# A nanobody against a Chlorobium heavy metal transport protein

## The starting interface

The starting design was a 125-residue nanobody, modelled against a heavy metal transport/detoxification protein from Chlorobium, or possibly one domain of it. Both chains are numbered sequentially, without an antibody numbering scheme.

Target sequence: MQKEFVVTGMRCSSCENLVKEALEELYGVEEVRVSHSEGVVAVSYEPSMVSSAAMIAVIEEQGFKVVS

Starting nanobody: QVQLQESGGGLVQPGGSLRLSCAASGLTFYILAMGWFRQAPGKEREFVAMIIWKRGRTDYADSVKGRFTISRDNGKNTVYLQMDSLKPEDTAVYYCAAKQSYLLRSTDESKFSSWGQGTQVTVSS

Computed backbone of the complex, before any changes:
């Protein structure tokens, strides 16, 4: 299953790596693509293992804001 | 709850080696990283080394780089700290710690939620 999050606060490629690395530690997250220039986090995941709310919480723990 | 038990501390001469072990038990599914801190008498506890549980990425304090190696044993929920070329300034109580925070690169002790009781390492001639 795939989900795109609109995310503000990412200013550089280092921010992309923080978000990608953290999401990849969630069990059930398969693939993560992050673009700070587009303000987008795209995730392929197993919905029986991980929720959108869990992914949002991980993104926001890094100091960024999910706009919905 | 996560319980952590350290072992392997002791007395060693300068230039010697020790290997610390830390076994995790309990709700270990939620562990994202494990690591080691140390506290010398009269000093604040300081970060030593950390390993990210799933991907195995490591991080070290500058004072131990090239001398200490952190590793883990898949399936045993155990991390190790191999300490080589030990110096008197490495003398401290070494604490195992576990992180459940997704701030994976943070070495701030406040991000580590579970702690062992510590094991004494003494480097003396």
């Amino acid at each position: 299953m795939q989900k795109e999050f609109v995310v503000t606060g990412m200013r550089c490629s280092s921010c992309e790596n923080l978000v990608k690395e953290a999401l990849e530690e969630l069990y059930g997250v398969e693939e993560v693509r992050v673009s700070h220039s587009e303000g987008v986090v795209a995730v392929s995941y197993e919905p029986s293992m991980v929720s959108s709310a869990a992914m949002i919480a991980v993104i926001e723990e890094q100091g960024f804001k999910v706009v919905s | 709850q996560v319980q952590l038990q350290e072992s392997g501390g002791g007395l060693v001469q300068p230039g010697g080696s020790l290997r610390l072990s830390c076994a995790a038990s309990g709700l270990t599914f939620y562990i994202l990283a494990m690591g080691w801190f140390r506290q010398a008498p009269g000093k604040e506890r300081e970060f030593v080394a950390m390993i990210i549980w799933k991907r195995g990425r490591t991080d070290y304090a500058d004072s131990v780089k090239g001398r200490f190696t952190i590793s883990r044993d898949n399936g045993k929920n155990t991390v190790y700290l191999q300490m080589d070329s030990l110096k008197p300034e490495d003398t401290a109580v070494y604490y195992c710690a576990a992180k459940q925070s997704y701030l994976l690169r943070s070495t701030d002790e406040s991000k580590f939620s579970s702690w062992g009781q510590g094991t004494q390492v003494t480097v003396s001639s």

The nanobody sat on an acidic, largely helical surface. In CDR3, Y102 lay against the target's A22, E25, L26 and V58, while its backbone hydrogen-bonded to E61 and Q62. Beside it, S101 hydrogen-bonded to target E61, L103 and L104 packed against the helices, and R105 formed a salt bridge with target E21. In CDR2, R55 and R57 paired with target E24 and E21 respectively, and I52 and K54 rested on E25. From CDR1, F29 reached target Y27.

All structures and outcomes described here were computed, and no affinity was measured. Each candidate was made from, and compared with, the incumbent, the best design up to that point.

## CDR3 and its surroundings

The first candidate changed L to P at position 104, where the leucine had packed against target E21 and E25. The mutation was predicted to hurt binding and was discarded. No reliable pose emerged. Proline is shorter and constrains the backbone, so it may have both reduced the packing and distorted the loop.

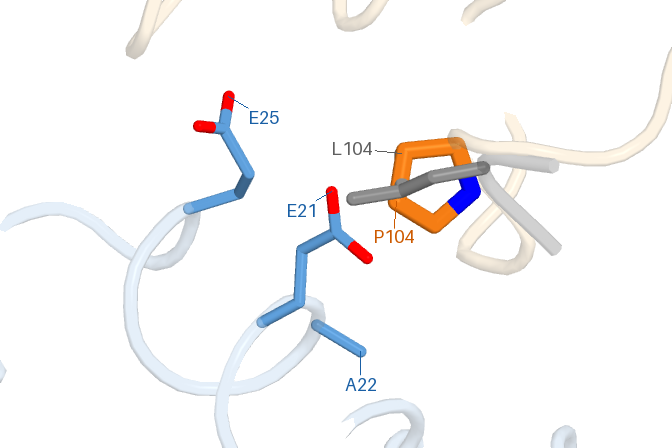
L to P at position 104, overlaid on the incumbent's pose near target E21, A22 and E25, with the old side chain gray, the new one orange and target residues blue. The close-ups each come from a single predicted structure, whose polar contacts are dashed; some don't hold up in repeat predictions, and the text doesn't count them.

The next candidate changed Y to L at position 102, replacing the ring that lay against target A22, E25, L26 and V58. In the prediction this looked like a large step backward, and the starting design stayed. The complex could not be placed with confidence. Leucine is hydrophobic too, which suggested that this patch needed the reach and flat surface of a ring.

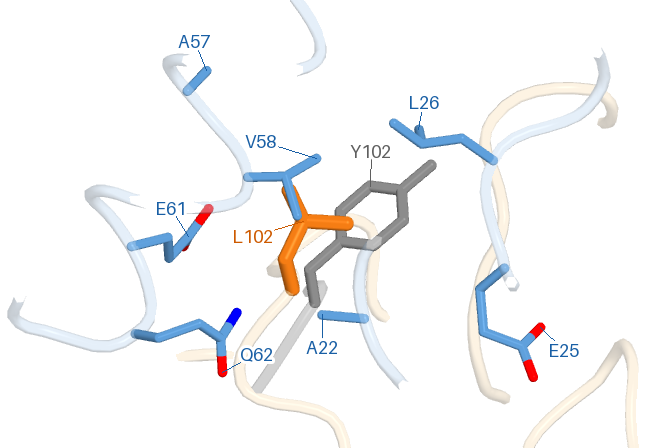
Y to L at position 102, beside target A22, E25, L26 and V58.

Two mutations followed together, L to P at position 32 and F to Y at position 112. L32 had only grazed target E25, and F112 had no persistent contact. The calculation flagged a possible affinity gain, and this candidate became the incumbent. P32 still grazed E25, and Y112 stayed off the target. Elsewhere, binder I52 gained packing on target E21 and K54 a hydrogen bond to the backbone of L26, while F29 left Y27. An indirect adjustment of the loops was plausible, but neither mutation could be credited alone.

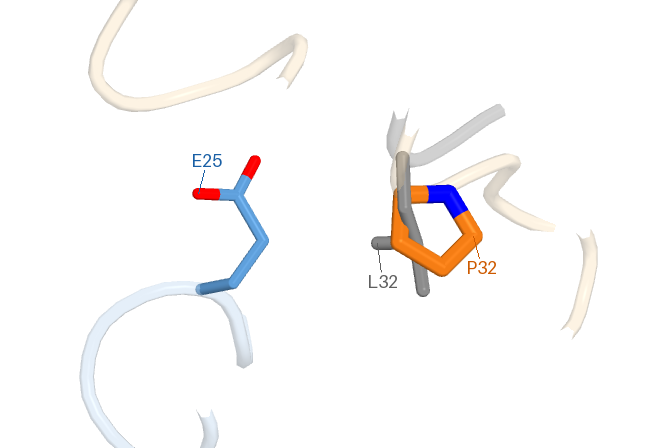
L to P at position 32, near target E25.

Another candidate combined Y to W at position 30 with Y to L at position 102. In the incumbent, Y30 rested on target Y27, and Y102 occupied its patch between the helices. The pair amounted to a large predicted downgrade and was dropped. It yielded no dependable pose. Since leucine at 102 had been damaging by itself, little could be learned about the tryptophan.

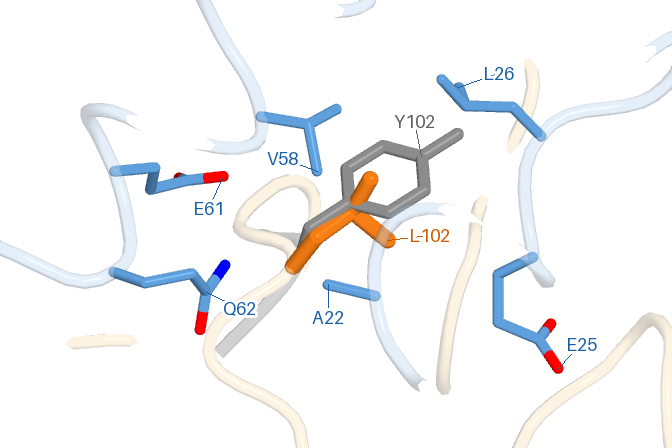
Y to L at position 102, with target A22, E25, L26, V58, E61 and Q62.

Position 104, still packed on target E21 and E25, was then changed from L to Y. In this model, the mutation appeared to leave the nanobody far worse at binding, so leucine remained. The pose was unresolved, perhaps because a broad, rigid ring could not fit so close to the helix.

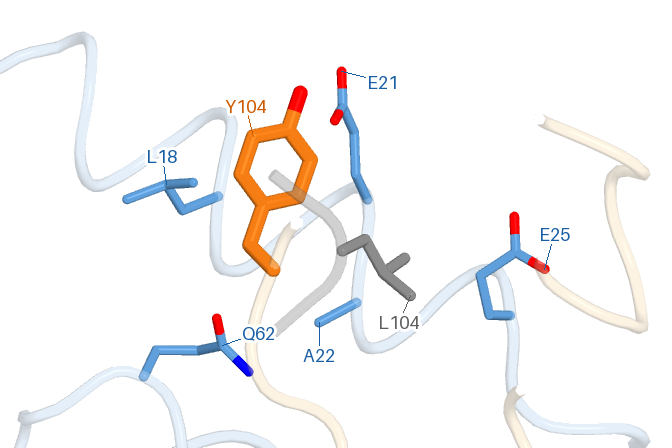
L to Y at position 104, near target L18, E21, A22 and E25.

## The arginines and the CDR3 tip

One candidate carried R to L at position 55 and R to K at position 105. R55 had packed and formed a salt bridge with target E24, its backbone bonding to E25, while R105 had packed on L18 and paired with E21. The combination was predicted to hurt binding severely and was rejected. No convincing complex formed. Leucine cannot make a salt bridge, and lysine is shorter than arginine, so either could have contributed.

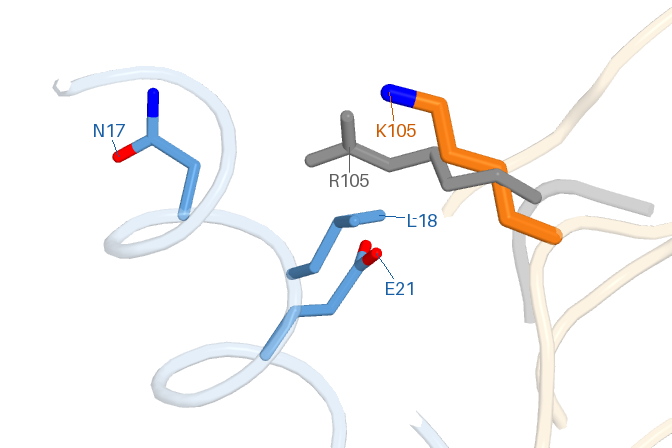
R to K at position 105, overlaid on the incumbent's pose near target N17, L18 and E21.

The following candidate changed I to D at position 52, Y to E at 102 and L to G at 103. I52 had packed on target E21 and E25, Y102 on the patch around L26, and L103 on E61 and Q62. This looked like a major step backward in predicted binding, and the incumbent stood. Its placement was uncertain. The mutations removed packing surface and brought negative charges toward the target's glutamates, which probably repelled them.

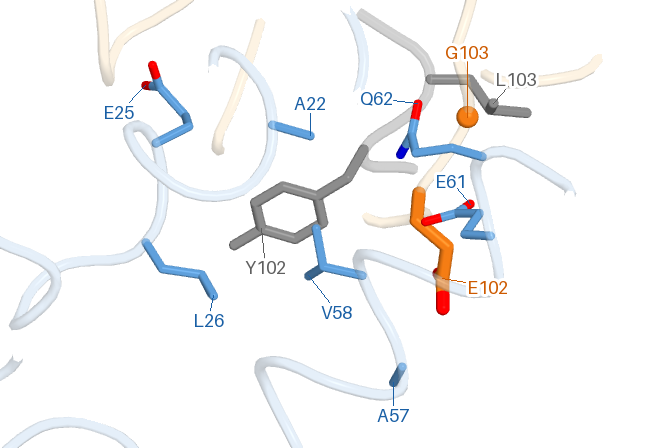
Y to E at position 102 and L to G at 103, overlaid on the incumbent's pose near target E25, L26, E61 and Q62.

Next came L to V at position 103, which contacted target E61 and Q62, with R to F at position 105, which contacted L18 and E21. The model flagged a possible affinity loss, and a large one, so neither was kept. There was no trustworthy pose. Valine has less reach than leucine and phenylalanine cannot pair with glutamate, though their separate costs were unknown.

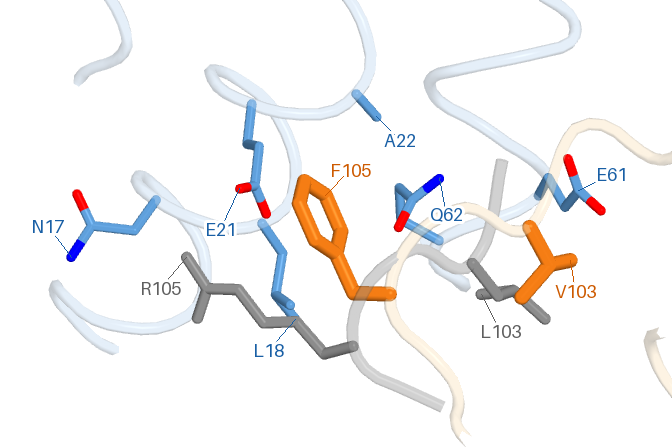
L to V at position 103 and R to F at 105, overlaid on the incumbent's pose near target L18, E21, E61 and Q62.

A further candidate joined Y to N at position 30, Y to F at 102 and R to K at 105. The original residues lay on target Y27, the patch around L26, and L18 and E21, respectively. The result was a predicted downgrade and was not retained.

This complex did have a readable pose. F102 reproduced the tyrosine's contacts, suggesting that the ring mattered more than the hydroxyl. N30 packed on target L26 and Y27 and hydrogen-bonded to the backbone of E25 and Y27. K105 kept L18 but lost the salt bridge to E21, while binder I52 and R55 lost packing on E21 and E24, respectively. The missing salt bridge was a plausible cause, although no candidate isolated it.

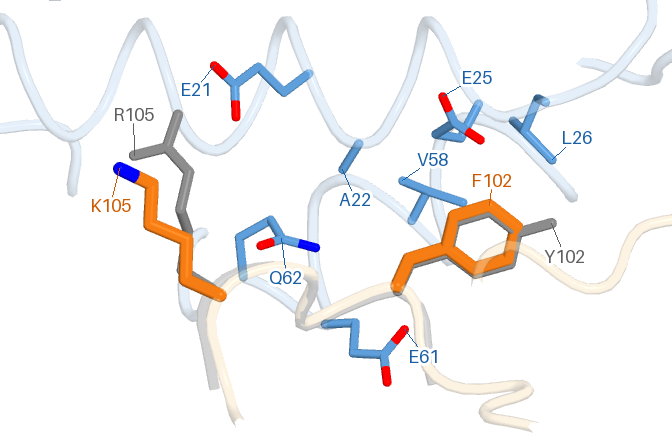
Y to F at position 102 and R to K at 105, with target E21, A22, E25, L26 and V58.

Y to L at position 102 was then tried alone on the current incumbent, again replacing the ring against target A22, E25, L26 and V58. In this model, it left the nanobody far worse at binding and was set aside. The pose was again indeterminate, so P32 and Y112 had apparently not relieved the need for a ring.

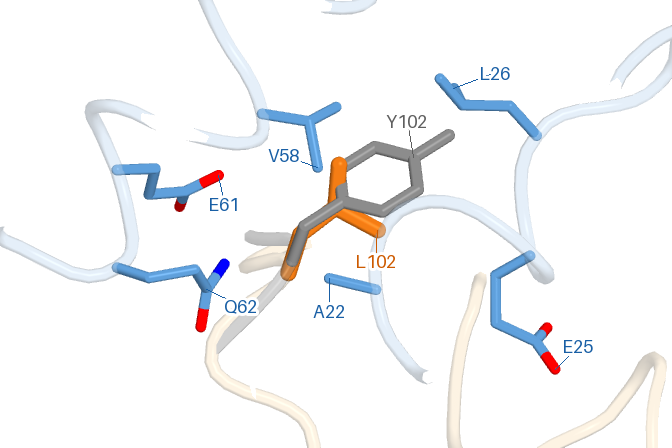
Y to L at position 102, among target A22, E25, L26 and V58.

The neighbouring leucine, which packed on target E61 and Q62, was changed from L to F at position 103. This was predicted to hurt binding greatly, and the incumbent was unchanged. No pose could be trusted. Added hydrophobic bulk did not suffice, and the site seemed to depend on leucine's particular shape.

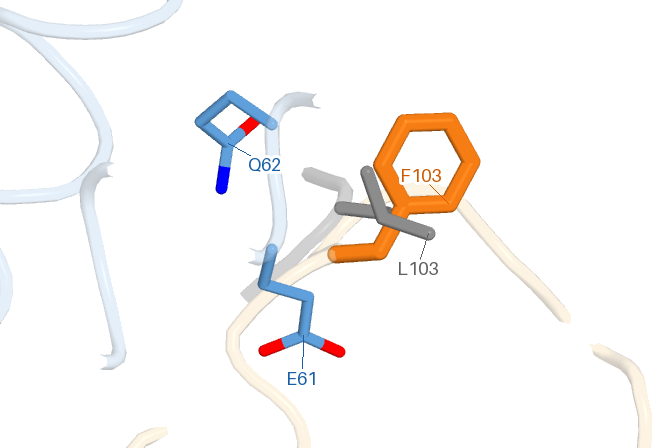
L to F at position 103, beside target E61 and Q62.

Another pair was Y to D at position 102 and R to Y at position 105, replacing the ring on target L26 and V58 and the salt bridge to E21. It looked like a long step backward in the calculation and went no further. The model found no settled arrangement. Losing the ring while making the loop more negative probably suited this acidic surface poorly.

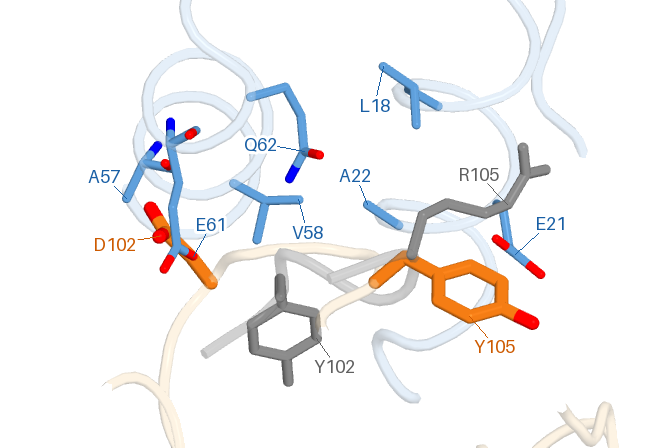
Y to D at position 102 and R to Y at 105, overlaid on the incumbent's pose near target L18, E21, V58 and E61.

## CDR1, CDR2 and the far end of CDR3

The next candidate changed Y to K at position 30, I to M at 52 and D to S at 108. Y30 had rested on target Y27 and I52 on E21 and E25, whereas D108 had no lasting contact. The prediction flagged a possible affinity gain, and this design became the incumbent. K30 only brushed target M49, M52 packed on E25, and S108 stayed clear. Binder K54 gained packing on target E24, and R55 on E25. The more positive net charge may have complemented the target, but the mutations were not tested separately.

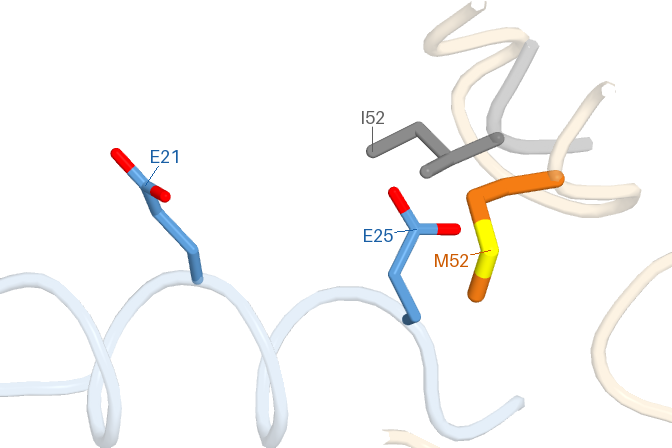
I to M at position 52, near target E21 and E25.

A single mutation followed, S to D at position 113, where serine had no regular contact with the target. It proved a predicted upgrade and was carried forward. D113 also stayed off the target. However, binder K30 now packed on target Y27, the W53 backbone bonded to E25, and R55 bonded to the backbone of E30, while K54 lost its packing on E24. The effect was presumably indirect, and the contacts did not reveal its origin. Since it added negative charge, net charge alone could not explain the gains.

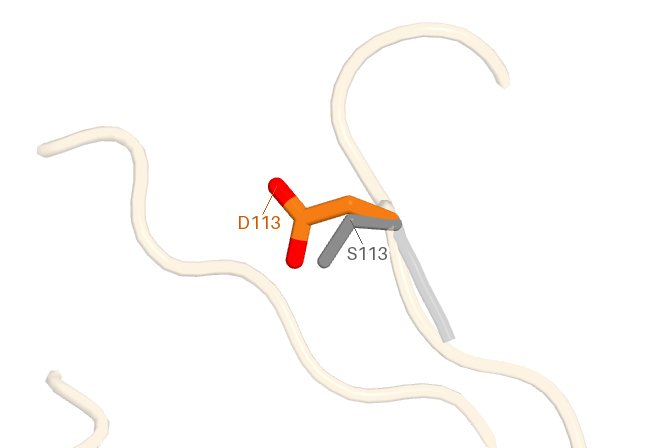
S to D at position 113, with the earlier binder overlaid on the new pose and no target residue close enough to draw.

## The contacts along the target's helices

One candidate combined R to V at position 57, S to Q at 101 and Y to S at 102. R57 had formed salt bridges with target E21 and E24, S101 had hydrogen-bonded to E61, and Y102 had filled the patch around L26. In this model, the nanobody appeared far worse at binding, and the candidate was rejected. No credible pose remained. Removing the ring or the arginine could have been responsible, leaving glutamine's effect unknown.

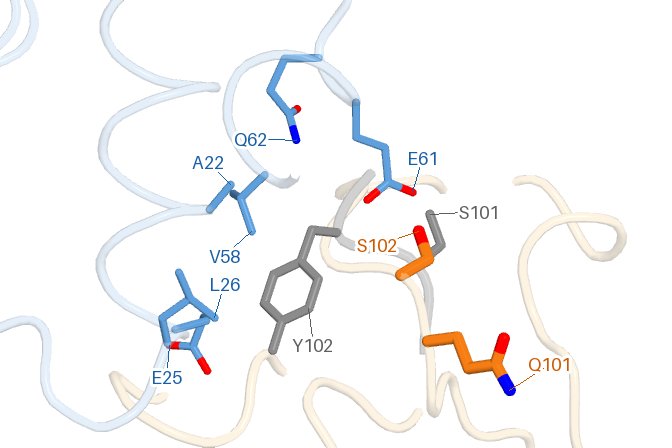
S to Q at position 101 and Y to S at 102, overlaid on the incumbent's pose near target E25, L26, V58 and E61.

Another changed L to R at position 103 and L to M at 104, where the leucines had packed on target E61 and Q62, and on E25, respectively. The pair was predicted to hurt binding substantially and was not adopted. R103 hydrogen-bonded to the backbone of target E61 and packed on Q62. M104 moved onto E21 and A22, its backbone bonding to Q62, and R57 gained a salt bridge to E25. However, the hydrogen bonds from binder W53 to target E25, R55 to E30 and S101 to E61 disappeared. The longer side chains may have shifted the interface, trading established contacts for less useful ones.

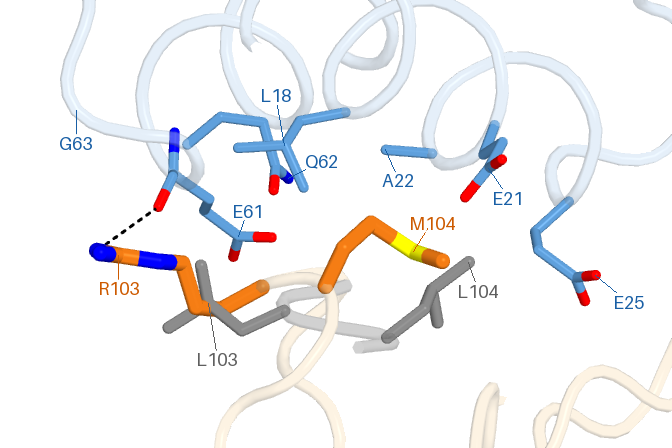
L to R at position 103 and L to M at 104, with target E21, A22, E25, E61 and Q62.

## The resulting interface

The best design overall carried K30, P32, M52, S108, Y112 and D113. It was predicted to bind far better than the start, with a confidently modelled interface.

Final nanobody: QVQLQESGGGLVQPGGSLRLSCAASGLTFKIPAMGWFRQAPGKEREFVAMIMWKRGRTDYADSVKGRFTISRDNGKNTVYLQMDSLKPEDTAVYYCAAKQSYLLRSTSESKYDSWGQGTQVTVSS

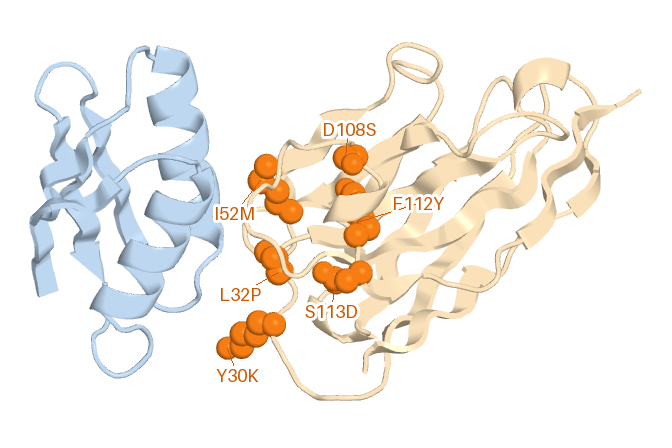
The final complex, with the target pale blue, the binder pale orange and side chains that differ from the start shown as orange spheres.

The predictions favored keeping binder positions 101 to 105 intact. Position 102 called for an aromatic ring against target A22, E25, L26 and V58, with tyrosine the best supported. Leucine was preferred at 103, against E61 and Q62, and at 104, against E25, while S101 supplied a hydrogen bond to E61. Arginines at 55, 57 and 105 suited the acidic stretch from target E21 to E25, although they were only replaced alongside other mutations. Binder M52, W53 and K54 completed the hold around target E25, and K30 covered Y27.

The predictions disfavored non-aromatic residues at 102, rings at 103 or 104, proline at 104, and combinations that put acids against the target's glutamates or removed the arginines. They favored refining the periphery, including positions that never touched the target, while preserving the central contacts.